Stepwise edits to an antibody Fv against UPF0235 protein EV652_10123

The target is UPF0235 protein EV652_10123, from Actinomycetota.

Target sequence: MRILLRVKPGASRTAVGGRYDGPSGPALVVSVAARAVEGQATKAVLEEVAAAFGVRRSAVTLVRGATSRDKLVAVEGEENVLRPRLEHLLG

Starting Fv, numbered sequentially along each chain: VH: QVQLVQSGAEVKETGESLNISCKVSGNSITKYRISWVRQMPGNGLEWMGRIYAGESEINYRPSFQGHVTISADKSTSTAYLQWRSLKASDTAMYYCAREARNDIYYSYGLNALDIWGQGTMVTVSS VL: EIVMTQSPLTLPVTPGAPASISCRSSQSPLDDGINLDLDWYLQKPGQSPQLLIYLASNRFSGVPDRFSGSGSGTDFTLKISRVEAEDVGVYYCMQFLEYYDFGQGTRLEIK

All structures and binding outcomes here are computed rather than measured.

Step 1. The edits are heavy-chain E57Q/N102Y/Y108E. In the starting design, the first parent, Glu57 forms a salt bridge with target Arg6 but lies near the like-charged target Asp70. Asn102 hydrogen-bonds to the backbone of target Ser24, and Tyr108 grazes target Arg2. The binder bearing these edits is predicted to stick far worse than the parent. No reliable pose emerges, so the cause is unclear, though Gln57 cannot keep the salt bridge and Tyr102 may crowd the target loop. The parent stays.

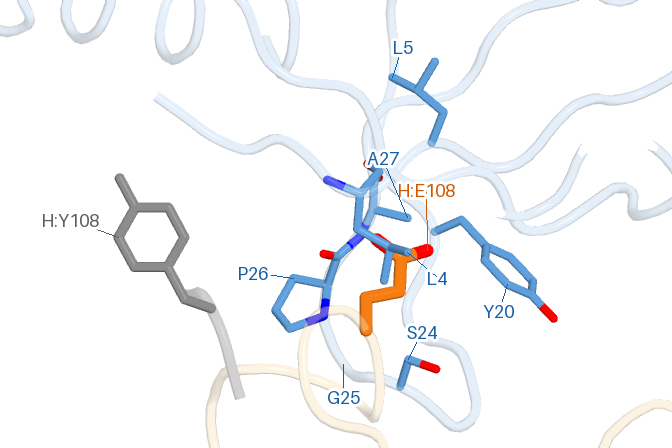
Heavy-chain Y108E laid onto the parent's pose, with the old side chain gray, the new one orange and target residues, including Leu4, Tyr20 and Pro26, blue. Throughout, dashed lines are the polar contacts of just the one model drawn; the text goes by what most predictions agree on, which may be fewer bonds.

Step 2. Heavy-chain Y52K/S107R comes with light-chain L55M. Tyr52 rests against target Pro23, while Ser107 and Leu55 only brush target Arg2. With these in place, the modelled binder plausibly binds far worse, and the edits are dropped. Its placement is uncertain. Losing an aromatic ring against proline and adding positive charge near target Arg2 are both possible causes.

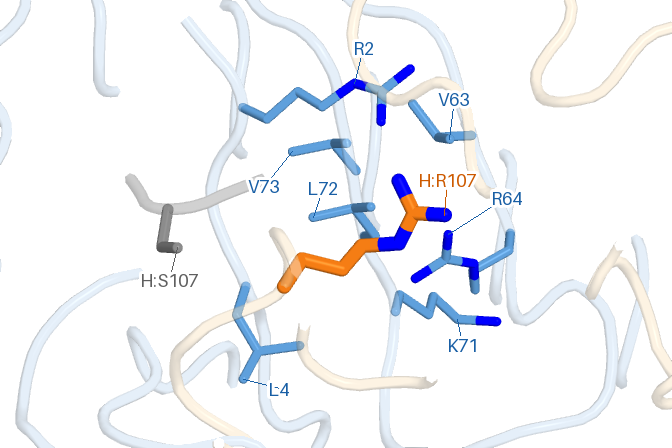
Heavy-chain S107R laid onto the parent's pose, near target Arg2, Arg64 and Lys71.

Step 3. Heavy-chain N102G is paired with light-chain N58Q. Asn102, in CDR-H3, bonds to the target Ser24 backbone through both its side chain and its main chain; Asn58 has no lasting target contact. Carrying both edits, the binder is predicted to be stronger, and it becomes the parent. Gly102 keeps the main-chain bond, and Gln58 stays off the target. Heavy-chain Ile104 and Tyr105 gain contacts with target Ala27 and Leu86, respectively. Glycine's flexibility may let CDR-H3 settle closer, although neither edit is tested alone.

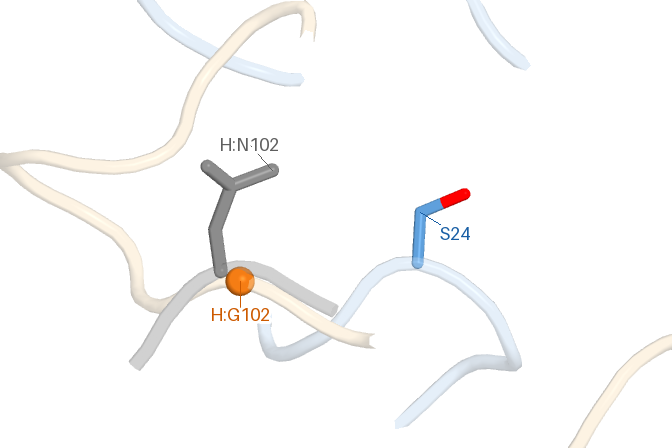
Heavy-chain N102G beside target Ser24.

Step 4. The edits are light-chain P29L/F96V/L97D. Pro29 in CDR-L1 and Leu97 in CDR-L3 make no consistent contact, and Phe96 just reaches target Arg64. For this variant, we'd expect stronger binding than the parent's, so all three carry forward. Asp97 now lies against target Thr67, while Leu29 and Val96 hold no contact. Heavy-chain Leu110 gains target Lys71, and heavy-chain Ile104 loses target Ala27. Aspartate plausibly suits the polar threonine loop better than leucine does, but the gain belongs to the set.

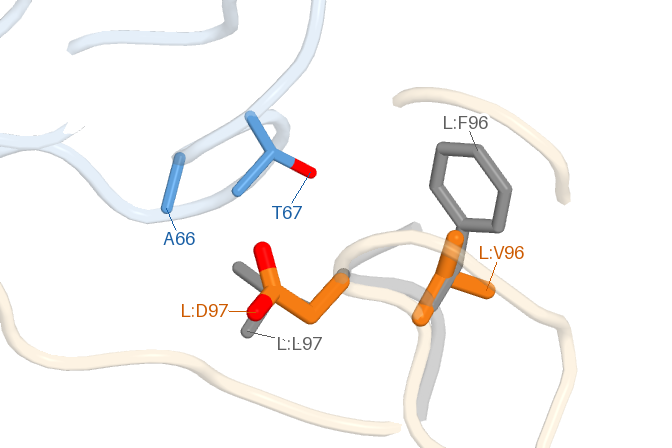
Light-chain F96V/L97D near target Ala66 and Thr67, with the old binder laid onto the new pose.

Step 5. Heavy-chain R33Q/Y105R comes with light-chain D31T. Arg33 touches target Pro23 and pairs with target Asp70, though it sits near target Arg6. Tyr105 lies along the target helix at Arg83, Leu86 and Glu87, hydrogen-bonding to the last. Asp31 has no regular partner. This binder is predicted to hold the target far less well than the parent and is set aside. No dependable pose results. Removing a salt bridge and the ring against the helix may weaken two anchors at once.

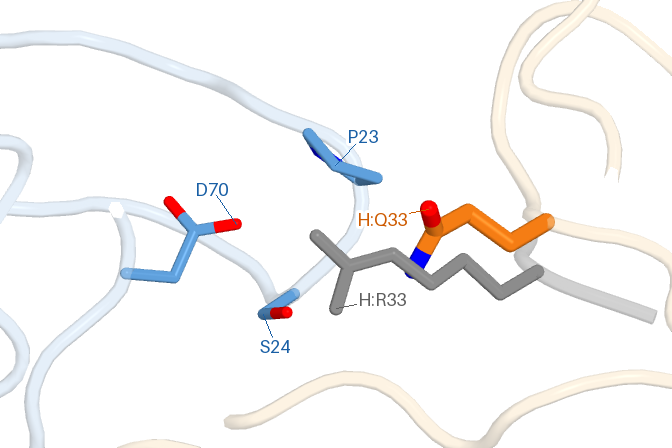
Heavy-chain R33Q with target Pro23, Ser24 and Asp70.

Step 6. Heavy-chain I104G/L110F comes with light-chain I34G. Ile104 contacts target Pro26 and Leu90, and Ile34 contacts target Thr42 and Leu62. Leu110 nestles among target Leu4, Arg64, Asp70 and Lys71, its backbone bonding to Arg64. With these edits, predicted binding is far worse, and the parent stays. The variant cannot be placed reliably. The glycines remove hydrophobic surface, and phenylalanine may fit poorly where leucine sat.

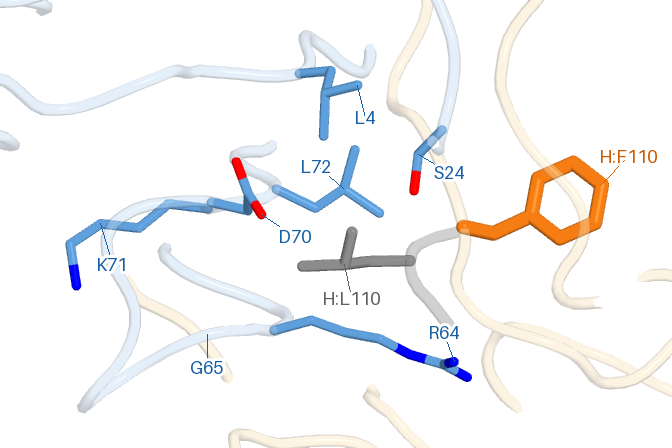
Heavy-chain L110F laid onto the parent's pose, among target Leu4, Arg64, Asp70 and Lys71.

Step 7. The edits are heavy-chain K31R/A100F/G102R. Lys31 skims target Gly22 and Pro23, Ala100 skims target Pro23 and Ser24, and Gly102 shares a backbone hydrogen bond with that serine. Carrying these, the modelled binder is probably far weaker than the parent and is not kept. Its contacts are unresolved. All three side chains grow beside the same target loop, so crowding is a reasonable guess.

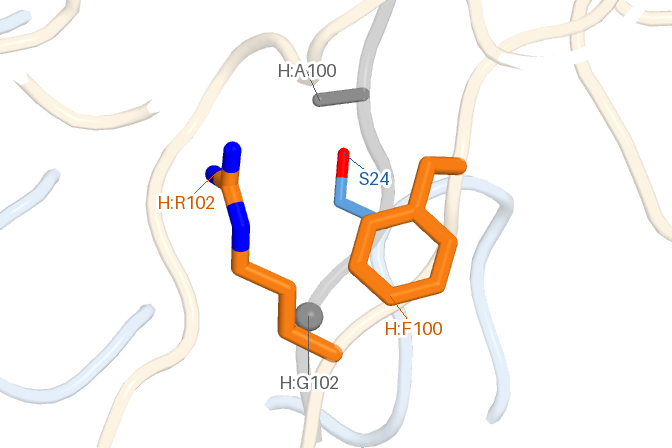
Heavy-chain A100F/G102R beside target Ser24.

Step 8. Heavy-chain Y32I is paired with light-chain L55E. Tyr32 lightly touches target Pro23, and Leu55, in CDR-L2, leans on target Arg2. We'd expect this variant to bind far more weakly than the parent, which stays. There is no trustworthy pose to explain the loss. Glutamate near arginine looks attractive, but it may be costly to bury, and the lost tyrosine may have supported the binder's own loops.

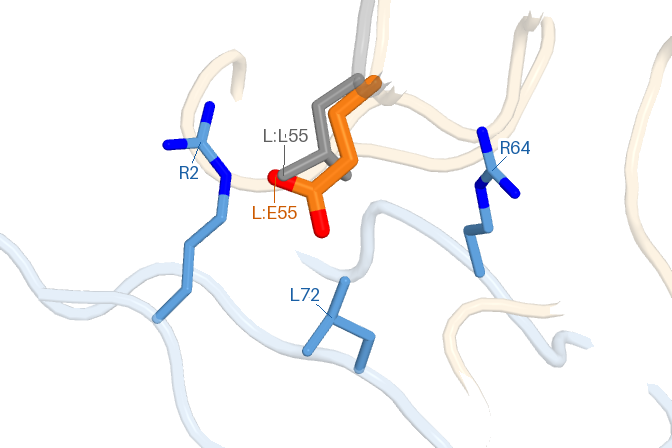
Light-chain L55E laid onto the parent's pose, near target Arg2, Arg64 and Leu72.

Step 9. Heavy-chain R101Y is paired with light-chain D32F. Arg101 hydrogen-bonds to the target Gly22 backbone and touches target Ser24; the Asp32 backbone bonds to target Arg57. The binder bearing both is predicted to stick about as well as the parent, which is retained. Tyr101 covers target Pro23, Ser24 and Gly25, and Phe32 meets target Gly39, Thr42 and Leu62. Heavy-chain Ile104 regains target Ala27, and the light-chain Leu36 backbone bonds to target Arg64. The new contacts may simply offset the lost hydrogen bonds.

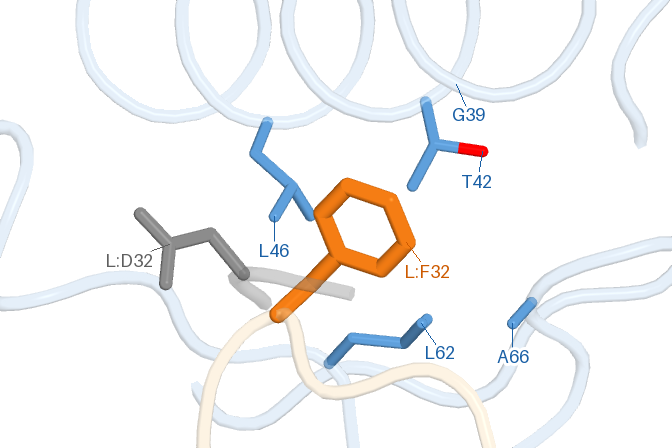
Light-chain D32F near target Gly39, Thr42 and Leu62, with the old binder laid onto the new pose.

Step 10. Heavy-chain R101K is paired with light-chain D39I. Arg101 engages target Gly22 and Ser24, and Asp39 forms a salt bridge with target Arg64. With both in place, the modelled binder plausibly binds far worse, and neither is kept. Lys101 preserves those loop contacts, but Ile39 finds no partner. The pose shifts, and despite some new contacts elsewhere, heavy-chain Leu110 loses its hold on target Arg64. The missing salt bridge seems the likelier cause, though it is not isolated.

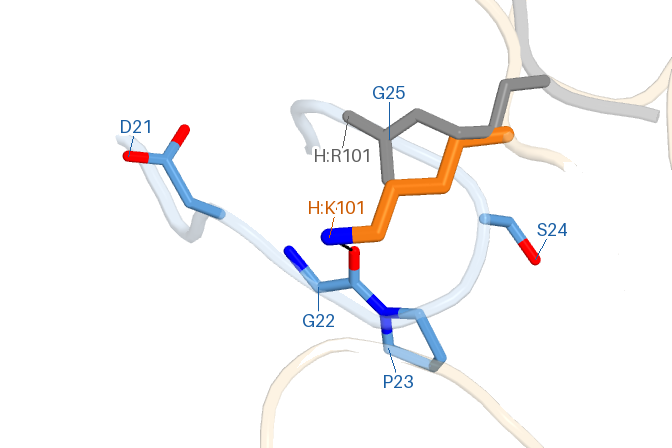
Heavy-chain R101K against the target stretch from Asp21 to Gly25.

Step 11. Heavy-chain L110Q is paired with light-chain L36D. Leu110 sits on the target strands at Leu4, Arg64, Asp70 and Lys71, and Leu36 rests on target Val63. Carrying these edits, the binder is predicted to be far weaker, so the parent stays. No convincing pose appears. Both leucines become polar, which probably suits neither the target's aliphatic residues nor the carbon stems of its arginine and lysine.

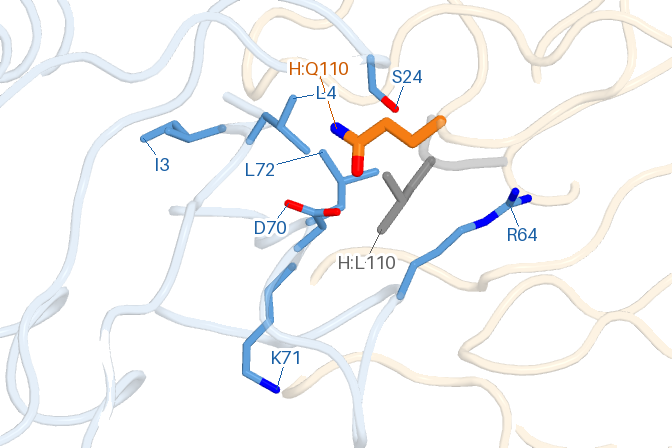
Heavy-chain L110Q laid onto the parent's pose, near target Leu4, Arg64 and Lys71.

Step 12. Heavy-chain D103E/L110E comes with light-chain D37Y. Asp103 grazes target Pro26, and Leu110 fills its site by target Leu4. Asp37 shares a backbone bond with target Val63 and a salt bridge with target Arg64. For this variant, we'd expect binding far below the parent's, and it is discarded. Its pose is undetermined. Glu110 would bring like charge near target Asp70, and Tyr37 gives up the salt bridge; either could hurt.

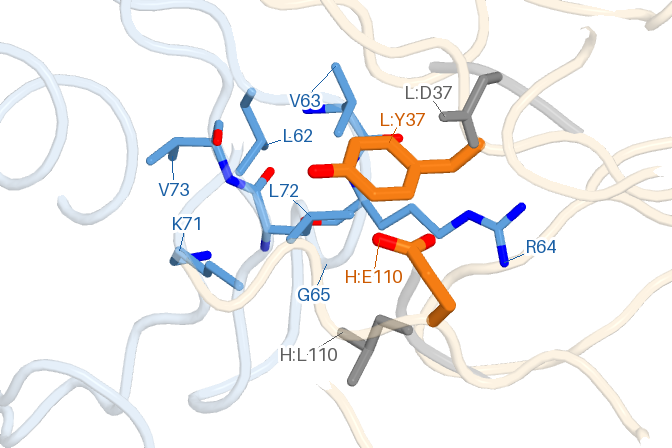
Heavy-chain L110E and light-chain D37Y laid onto the parent's pose, near target Val63, Arg64 and Lys71.

Step 13. The edits are heavy-chain R33M/A100Q. Arg33 contacts target Pro23 and pairs with target Asp70, while Ala100 brushes target Pro23 and Ser24. The binder bearing them is predicted to stick far worse than the parent and is dropped. It has no settled pose. As in step 5, the salt bridge is removed, and as in step 7, position 100 grows, so either edit may be responsible.

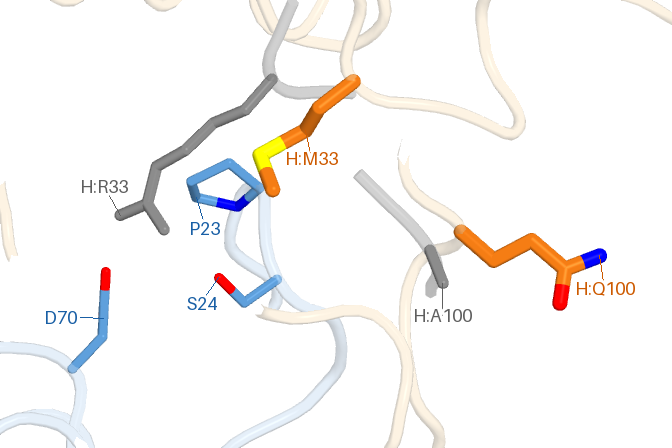
Heavy-chain R33M/A100Q with target Pro23, Ser24 and Asp70.

Step 14. Heavy-chain I104L is paired with light-chain L38I. Ile104 lies against target Pro26 and Leu90, and Leu38 only just meets target Arg64. With both in place, the modelled binder plausibly binds better, and it becomes the parent. Leu104 keeps both contacts and adds target Leu86, while Ile38 remains marginal. A snugger fit on this hydrophobic patch is possible, but so is an indirect effect of Ile38 on CDR-L1.

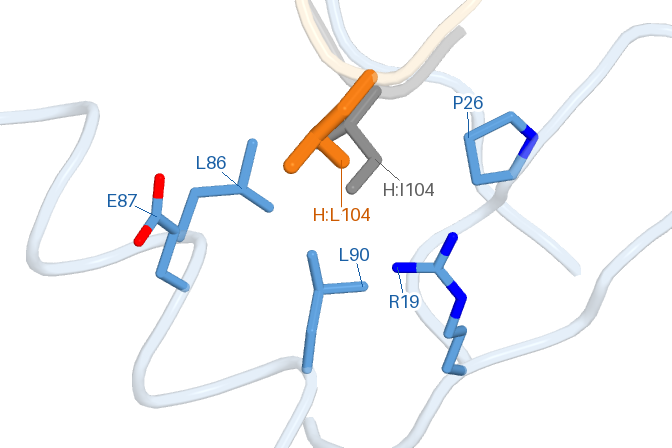
Heavy-chain I104L among target Pro26, Leu86 and Leu90.

Step 15. Heavy-chain L104I is paired with light-chain E98N. Leu104 touches target Pro26, Leu86 and Leu90, and Glu98 skims target Thr67. Carrying these, the binder is predicted to be about as strong as the parent, which stays. Ile104 reaches the same residues and Asn98 hydrogen-bonds to target Thr67, while heavy-chain Tyr105 loses target Met1. Either isomer seems to suit position 104, so leucine alone cannot be credited for step 14.

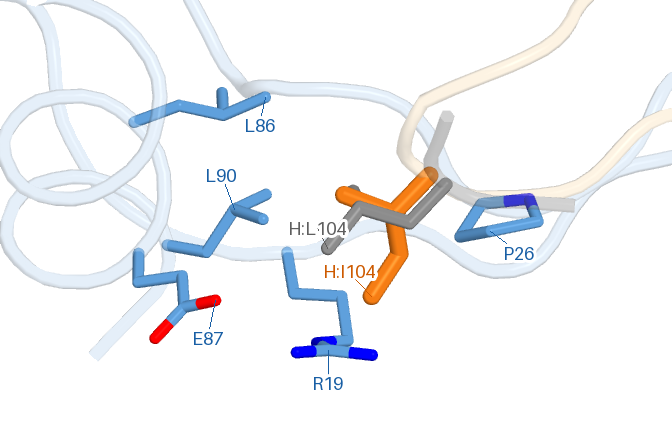
Heavy-chain L104I among target Pro26, Leu86 and Leu90.

Step 16. Heavy-chain L104V/L110W comes with light-chain I34F. Leu104 covers target Pro26, Leu86 and Leu90; Leu110 contacts target Leu4, Arg64, Asp70 and Lys71; and Ile34 meets target Thr42 and Leu62. We'd expect far weaker binding than the parent's, and the edits are dropped. Val104 misses target Leu86, Trp110 lies against target Leu4, Ser24 and Leu72, and Phe34 hardly reaches target Leu62. The pose shifts, and light-chain Gly33 and Asn35 lose their backbone bonds to that leucine. The larger rings may pry CDR-L1 off the target strand.

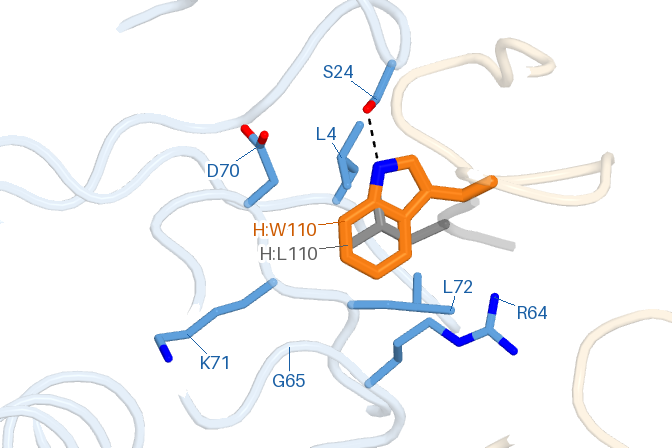
Heavy-chain L110W with target Leu4, Ser24, Arg64 and Leu72.

The best design comes from step 14 and is predicted to bind far better than the start. It carries heavy-chain N102G/I104L and light-chain P29L/L38I/N58Q/F96V/L97D.

Final sequence: VH: QVQLVQSGAEVKETGESLNISCKVSGNSITKYRISWVRQMPGNGLEWMGRIYAGESEINYRPSFQGHVTISADKSTSTAYLQWRSLKASDTAMYYCAREARGDLYYSYGLNALDIWGQGTMVTVSS VL: EIVMTQSPLTLPVTPGAPASISCRSSQSLLDDGINLDIDWYLQKPGQSPQLLIYLASQRFSGVPDRFSGSGSGTDFTLKISRVEAEDVGVYYCMQVDEYYDFGQGTRLEIK

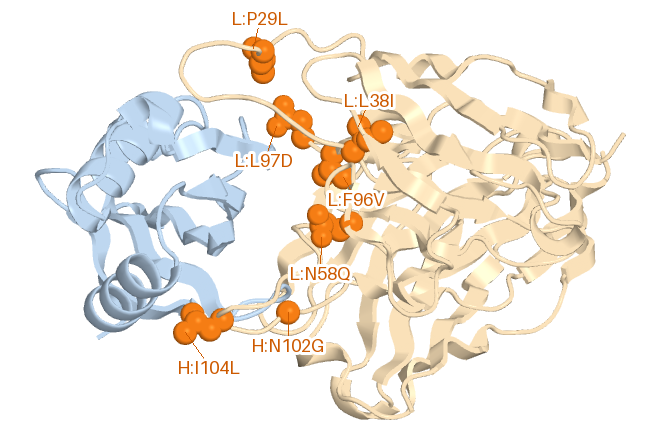
The whole final complex, with the target pale blue, the binder pale orange and side chains that differ from the start as orange spheres.

On the target's strands, the predictions favor backbone pairing backed by acidic and aliphatic side chains. Light-chain Gly33, Asn35 and Asp37 bond to the backbone of target Leu62 and Val63, and light-chain Asp37 and Asp39 pair with target Arg64. Heavy-chain Leu110 and light-chain Ile34, Leu36 and Leu55 supply the packing. Nearby, light-chain Asp97 hydrogen-bonds to target Ala66 and Thr67.

Around target Pro23 and Ser24, they favor small residues at heavy-chain 100 and 102, alongside heavy-chain Tyr52 and Arg33, which also bridges to target Asp70. Heavy-chain 101 appears to accept arginine or tyrosine, and heavy-chain Glu55 and Glu57 pair with target Arg6 and Arg69. At the target helix spanning Arg83 to Leu90, they favor leucine or isoleucine at heavy-chain 104 and tyrosine at 105.

The predictions disfavor removing the salt bridges to target Arg64 or Asp70, putting bulk at heavy-chain 100 or 102, and making heavy-chain 110 polar or aromatic. They also disfavor glycine or phenylalanine at light-chain 34 and acids at light-chain 36 or 55. Every step combines edits, so each single-position preference remains an inference.